The target is an anti-sigma regulatory factor, a Ser/Thr protein kinase from Actinoplanes, and the sequence here may be a single domain of it. The binding site takes in a helix, the exposed edge of a neighbouring strand and nearby loops.

Target sequence: MTPEITRDFTRADLPTLRTEVERFGTAQGLVGVALYRFVAAVHELATNAIRHGGGAGHLHLRHSATGLRCRVTDHGPGFPAPGRDLTPPDRHALNGRGLWYVRNVATSLHITSDRSGTSVTVTMPG

Starting design, a 64-residue minibinder: MRILYDLVENGKGTFEALIPNEYAREIVEELVKEGFEVADEYDLTLSIDIKKKGDNVYLKIILQ

Predicted complex (target, then binder):
Amino acid sequence: MTPEITRDFTRADLPTLRTEVERFGTAQGLVGVALYRFVAAVHELATNAIRHGGGAGHLHLRHSATGLRCRVTDHGPGFPAPGRDLTPPDRHALNGRGLWYVRNVATSLHITSDRSGTSVTVTMPG
Amino acid sequence: MRILYDLVENGKGTFEALIPNEYAREIVEELVKEGFEVADEYDLTLSIDIKKKGDNVYLKIILQ
């Protein structure tokens, strides 16, 4: 049986989701800095989906022989809707701080994005 | 930065590089940011792969 979590979330769910992710990481044997990095990386992905993906996202966490994998998918507009040119597209969710942190702790990072949404998949040691 | 803008404007869609770790933070983050900007402006699908490769970071960006 492969340990995993699959669930939809909104901004209101973020505190509860953070607790669920922490419990998942602990159950997989993460402690200390490793647990902190895992929880922080998932939180950054979830926050980015909320901020840039229309207020909701989908989380899939899995632990396998290859490591910890986190996928966050959103179905927001992907690109700026008409009339939003004064606010930079927060596709910068992957901006320096959020992307930078996730990239630092991940083994690999895969992103796909189009008009129907964005999917971010991260693999971490673990 | 206009690397991906120039790529797409010349009819190409794939950027691939190995970037030494000491330059990777700035270069990768700027190219990823440009990738989203180009995809938005030209209504393209964006795909990005980033992998640690020893003393380098492997980066592949596809715009199509």
């Amino acid at each position: 049986m492969t340990p995993e979590i699959t669930r939809d979330f909104t901004r209101a769910d973020l505190p509860t989701l953070r607790t669920e992710v922490e419990r998942f990481g602990t159950a997989q044997g993460l402690v200390g800095v490793a647990l902190y990095r895992f929880v922080a990386a998932v939180h950054e992905l979830a926050t980015n989906a909320i901020r840039h993906g229309g207020g909701a996202g989908h989380l899939h966490l899995r632990h396998s022989a290859t490591g910890l994998r986190c996928r966050v998918t959103d179905h927001g507009p992907g690109f700026p809707a008409p009339g939003r040119d004064l606010t930079p597209p927060d596709r910068h969710a992957l901006n320096g701080r959020g992307l930078w942190y996730v990239r630092n702790v991940a083994t690999s990072l895969h992103i796909t994005s189009d008009r129907s949404g964005t999917s971010v998949t991260v693999t971490m040691p673990g | 930065m206009r690397i991906l803008y120039d790529l797409v404007e010349n009819g190409k869609g794939t950027f691939e590089a190995l970037i030494p770790n000491e330059y990777a933070r700035e270069i990768v983050e700027e190219l990823v940011k440009e990738g989203f900007e180009v995809a938005d402006e030209y209504d393209l699908t964006l795909s990005i792969d980033i992998k640690k490769k020893g003393d380098n970071v492997y980066l592949k960006i596809i715009l199509q």

The binder lays its second strand alongside target residues Thr107 to Ser113, while its second helix faces the target's Leu99, Trp100 and Arg103. All structures and effects on binding described here are computational predictions, not measurements. Each variant is compared with the parent sequence, meaning the best design up to that point.

What does D40S do? The binder's Asp40, in the second helix, rests against the target's Phe79 and Pro80.

Result: Predicted binding is about the same. Serine keeps both contacts and hydrogen bonds to the backbone of Pro80, to no clear benefit. The starting design remains the parent sequence.

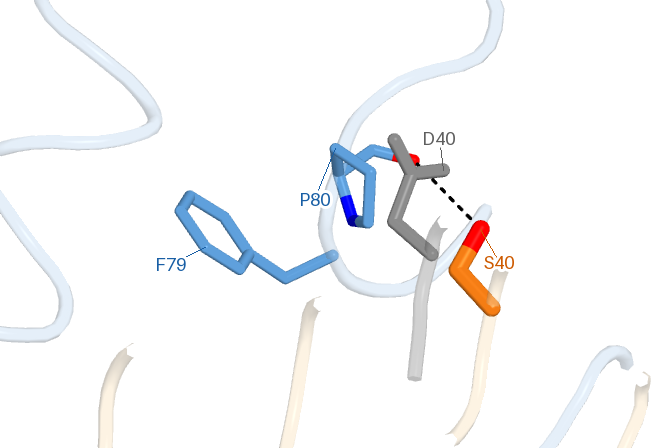
D40S beside target Phe79 and Pro80, with the old side chain in gray, the new one in orange and target residues in blue. Dashes in these pictures mark polar contacts in a single prediction; the description keeps to bonds found in a majority of the models.

How does E29L fare? Glu29, on the same binder helix, lies against the target's Gly96 and Trp100.

Result: The modelled interaction gets stronger, and E29L is carried forward. Leucine packs on Trp100, and the binder's Ala24 and Val28 now reach that ring too. A hydrophobic side chain probably suits the broad aromatic surface better than a carboxylate, which is costly to shield from water.

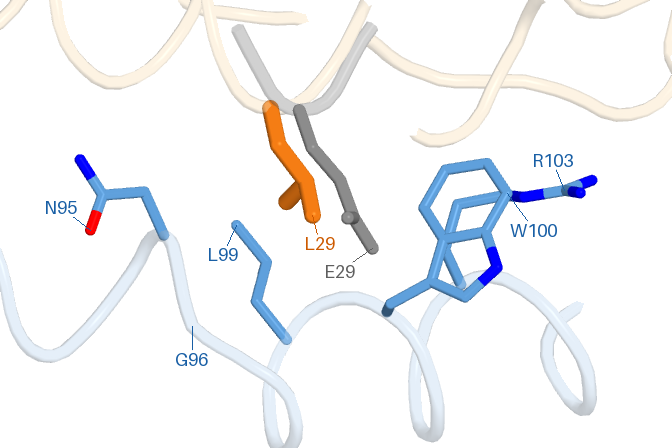
E29L with target Gly96, Leu99, Trp100 and Arg103.

What about S47D? Ser47, in the binder's pairing strand, only grazes target His110, Ile111 and Thr112.

Result: Computed binding hardly moves, so the parent sequence stays. Aspartate touches and hydrogen bonds to His110, but the binder's Ile48 and Asp49 lose their hydrogen bonds to that histidine. The gain and losses may simply cancel.

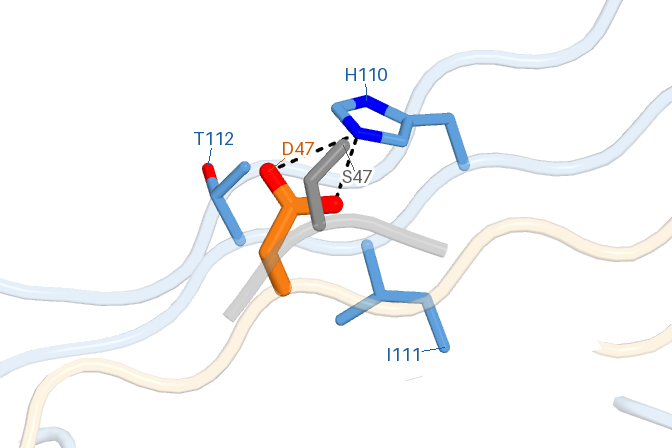
S47D with target His110, Ile111 and Thr112.

What happens with E37Y? The binder's Glu37, in the second helix, has no consistent contact with the target.

Result: The variant scores about level with the parent sequence and is set aside. Tyrosine reaches Pro88 in a target loop, but this peripheral contact seems to add little.

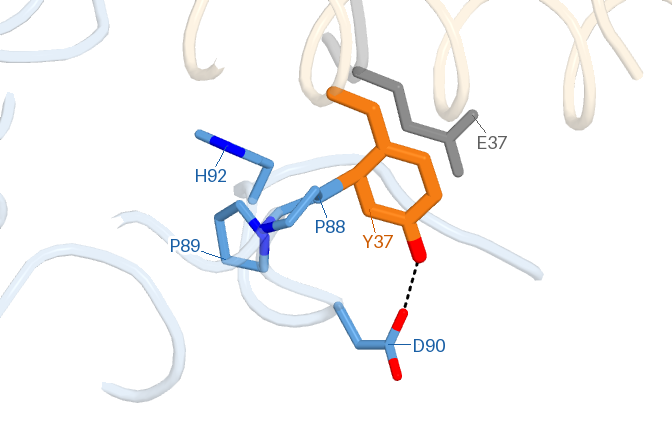
E37Y with target Pro88, Pro89, Asp90 and His92.

How does I50Y compare? The binder's Ile50 packs against target Arg103 and Leu109, and pairs with Leu109 backbone to backbone.

Result: Predicted binding is weaker, and Ile50 stays. Tyrosine preserves the local contacts, but the binder's Ala24 and Val28 come away from target Trp100. The larger ring may nudge the binder helix out of position.

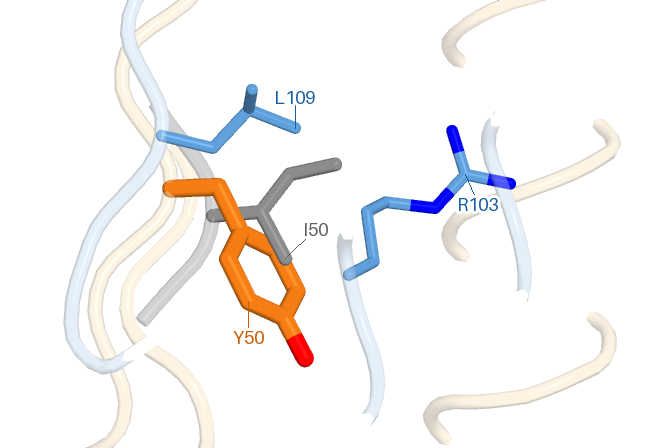
I50Y with target Arg103 and Leu109.

What does D40S do now that Leu29 is present? In this parent sequence, the binder's Asp40 has no stable partner on the target.

Result: Computed binding is again essentially unchanged, and the mutation is not kept. Serine touches target Phe79, which apparently matters little in either background.

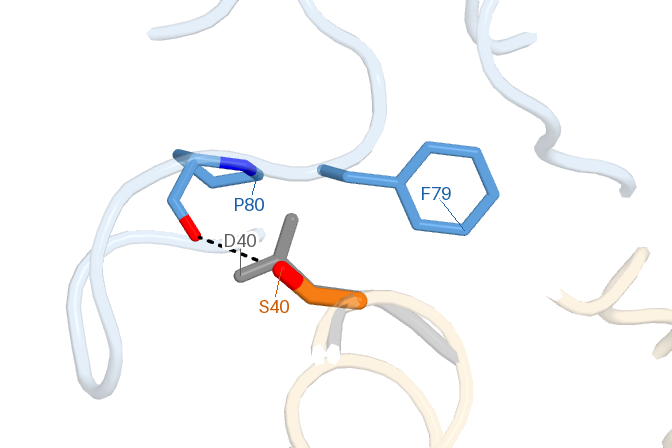
D40S near target Phe79 and Pro80, with the old binder overlaid on the new pose.

What comes of F36Y? Phe36, in the binder's second helix, sits against the target's Leu94 and Ser113.

Result: This variant is expected to be a stronger binder and becomes the parent sequence. Tyrosine packs on target Ala93 and hydrogen bonds to the backbone of Leu94. It likely helps by keeping an aromatic ring in place while adding a hydroxyl that can secure an exposed backbone group in the loop.

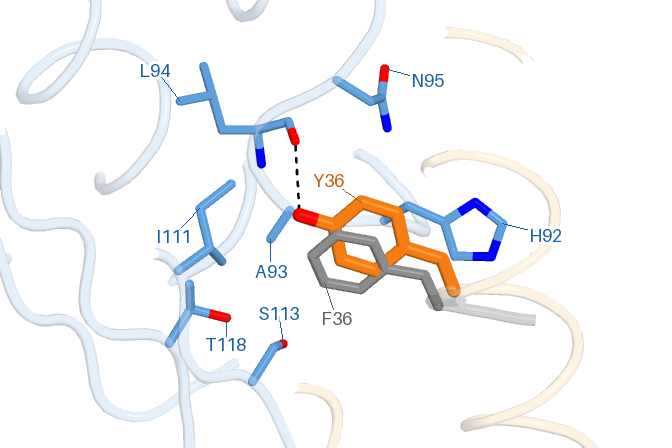
F36Y with target His92, Ala93, Leu94 and Ser113.

What is the effect of V57T? Val57, on the binder's third strand, just brushes the target's Arg103.

Result: Computed binding goes up, and V57T joins E29L and F36Y in the parent sequence. Threonine hydrogen bonds to Arg103, as does the binder's Asn21, and binder Ile50 gains contact with target Leu99 and Arg103. Threonine has nearly the shape of valine, so it plausibly gives the arginine a polar partner without disturbing the strand.

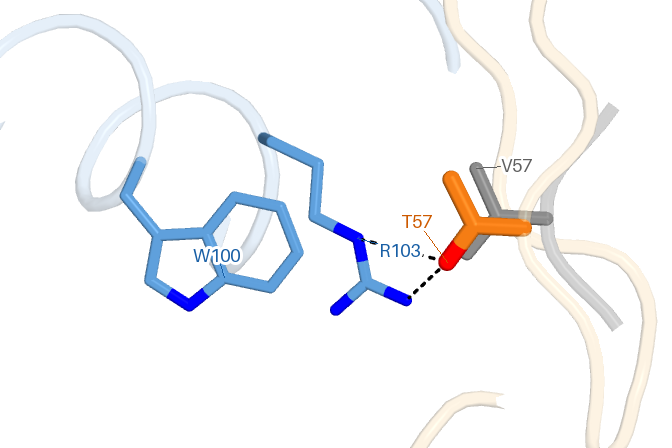
V57T with target Trp100 and Arg103.

How about K52M? The binder's Lys52 lies along target Arg103 and hydrogen bonds to the backbone of Asn104.

Result: The modelled interaction is about as strong as before, so Lys52 stays. Methionine still packs on Arg103 and shows backbone pairing with target Thr107, though the Asn104 bond is gone and binder Ile50 loses contact with Leu99 and Arg103. A positive charge appears dispensable here.

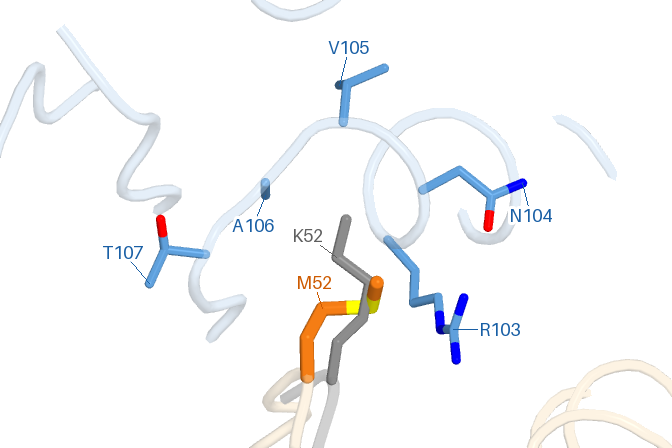
K52M with target Arg103, Asn104 and Thr107.

Where does K51H land? Lys51, on the binder's pairing strand, rests on target Ser108.

Result: It scores much like the parent sequence and is not adopted. Histidine makes the same contact, suggesting a tolerant position, although some binder contacts with the target's Arg91 to Leu94 loop drop away.

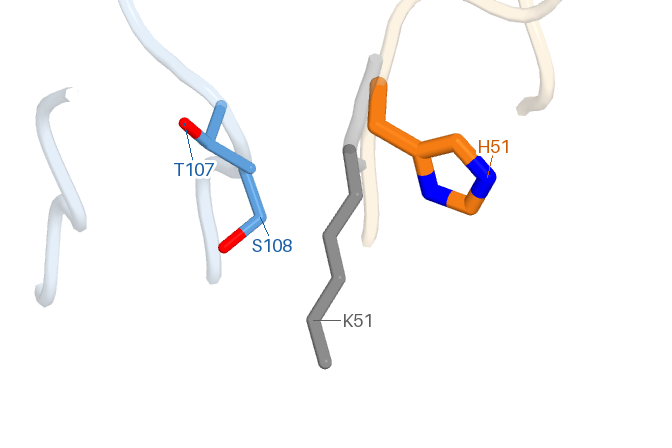
K51H with target Thr107 and Ser108.

What follows from R25D? Arg25, on the binder's second helix, packs against the target's Trp100.

Result: Predicted binding is much weaker, and Arg25 is retained. The new contacts look attractive, since aspartate touches and hydrogen bonds to Trp100 and forms a salt bridge with target Arg103. However, binder Asn21 loses its bond to Arg103, Val28 leaves Trp100 and Leu29 leaves target Gly96. A short acid probably cannot cover the tryptophan as a long arginine does, and it may draw Arg103 out of its existing arrangement.

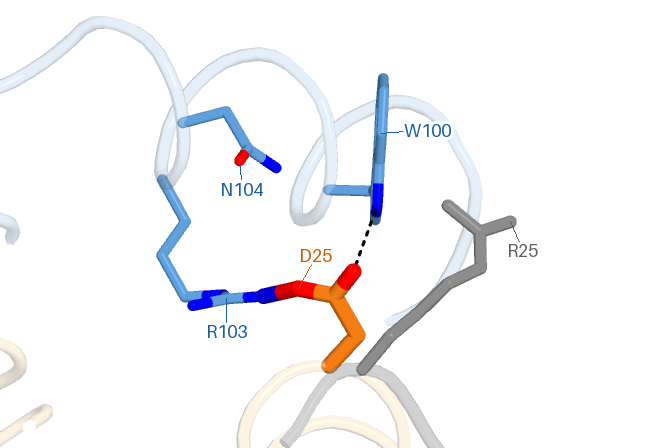
R25D with target Trp100, Arg103 and Asn104.

What does I48S change? The binder's Ile48 packs on target Ile111, and its backbone hydrogen bonds to His110 and Ile111.

Result: Computed binding goes down, so the parent sequence stands. Serine keeps the backbone bonds but loses the packing on Ile111. Strand pairing apparently needs the support of a hydrophobic side chain here.

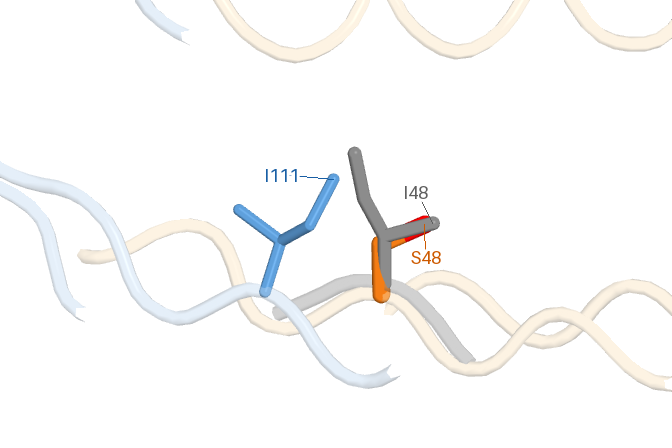
I48S with target Ile111.

How does R25H fare? This mutation puts a ring in place of the binder's Arg25, which lies against target Trp100.

Result: The variant scores below the parent sequence and is dropped. Histidine still touches Trp100, and the one contact lost is between binder Tyr36 and target Leu94, so the contacts explain little. Together with R25D, it suggests that arginine's length or positive charge is useful against the aromatic ring.

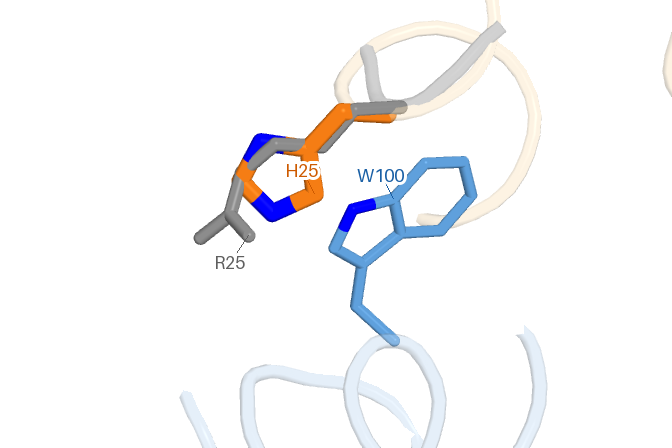
R25H with target Trp100.

What does S47V bring? The binder's Ser47 is in only light contact with target His110, Ile111 and Thr112.

Result: Predicted binding holds steady, and the parent sequence is unchanged. Valine skims the same residues, while binder Ile48 loses its backbone bond to His110. With aspartate also neutral, this side chain seems to contribute little.

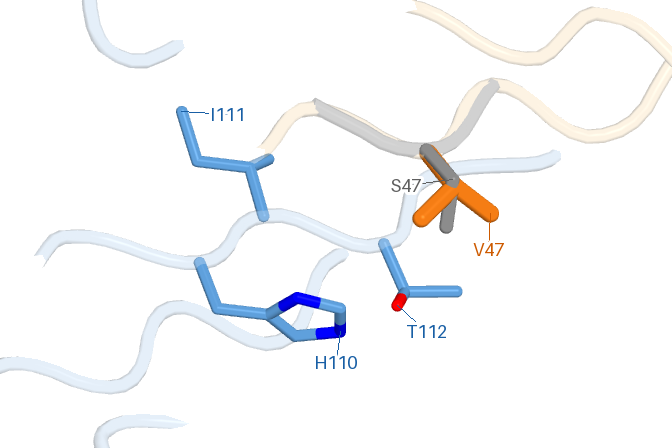
S47V with target His110, Ile111 and Thr112.

What happens with A24V? Ala24, in the binder's second helix, only just reaches the target's Trp100.

Result: The modelled interaction gets far weaker, and Ala24 stays. Valine packs on target Trp100 and Arg103, but further along the helix binder Tyr36 loses its hold on target Ala93 and Leu94, hydrogen bond included. The added bulk may shift the whole helix, trading a local gain for a greater distant loss.

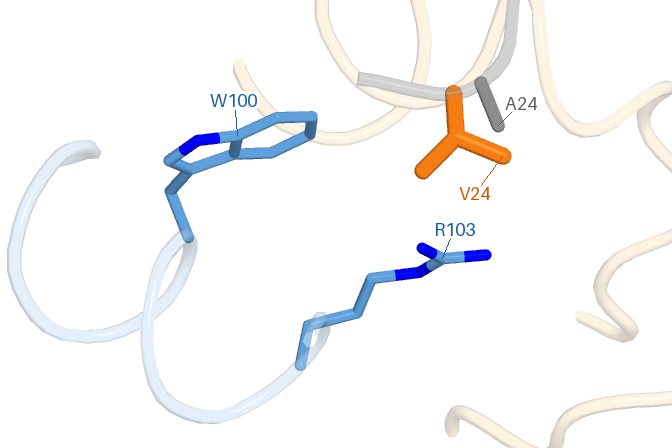
A24V near target Trp100 and Arg103, with the old binder overlaid on the new pose.

What about I48R? The binder's Ile48 sits against target Ile111, within the backbone pairing between the two strands.

Result: This variant is expected to be a much weaker binder and is not kept. It has no reliably predicted pose, so its contacts cannot be read. A long, charged side chain is probably hard to accommodate in this hydrophobic spot, which agrees with the loss seen for polar serine.

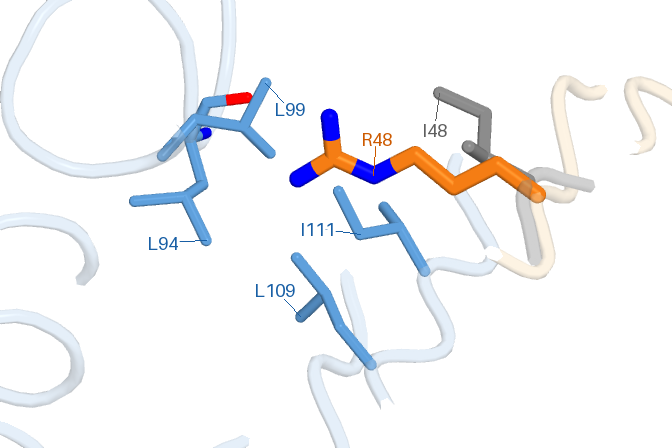
I48R near target Leu94, Leu99, Leu109 and Ile111, with the variant overlaid on the earlier design's pose.

The best design overall is E29L+F36Y+V57T. It scores far above the starting design, and its interface is predicted with confidence.

Final sequence: MRILYDLVENGKGTFEALIPNEYAREIVLELVKEGYEVADEYDLTLSIDIKKKGDNTYLKIILQ

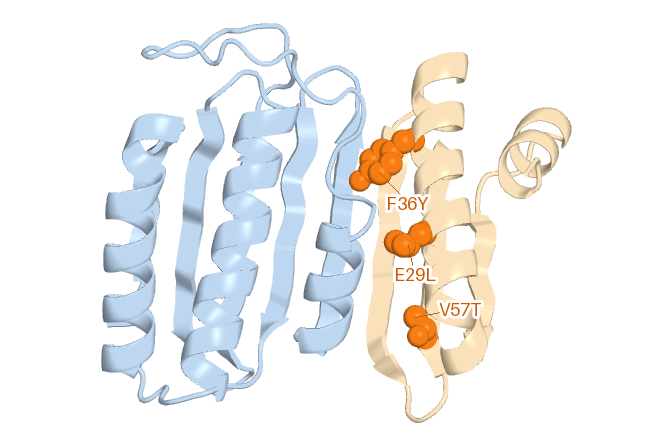
The final complex, with the target in pale blue, the binder in pale orange and the side chains that differ from the start as orange spheres.

For this target, the predictions favor a binder strand that pairs with the backbone of Leu109, Ile111 and Ser113, supported by aliphatic side chains like the binder's Ile48 and Ile50. On the binder helix, they favor a long arginine at 25 and hydrophobic residues at 28, 29 and 32 to cover target Trp100 and Leu99. Well-placed hydroxyls complete the interface, with binder Tyr36 bonding to the target's Leu94 backbone and binder Thr57 to target Arg103. Binder positions 37, 40, 47, 51 and 52 tolerate the substitutions tried.

The predictions argue against extra bulk at binder positions 24 and 50, a polar or charged residue at 48, and shorter replacements for Arg25. Even a new salt bridge can accompany weaker predicted binding, so the changes to favor are those that add a contact while leaving the binder's helix and strand seated.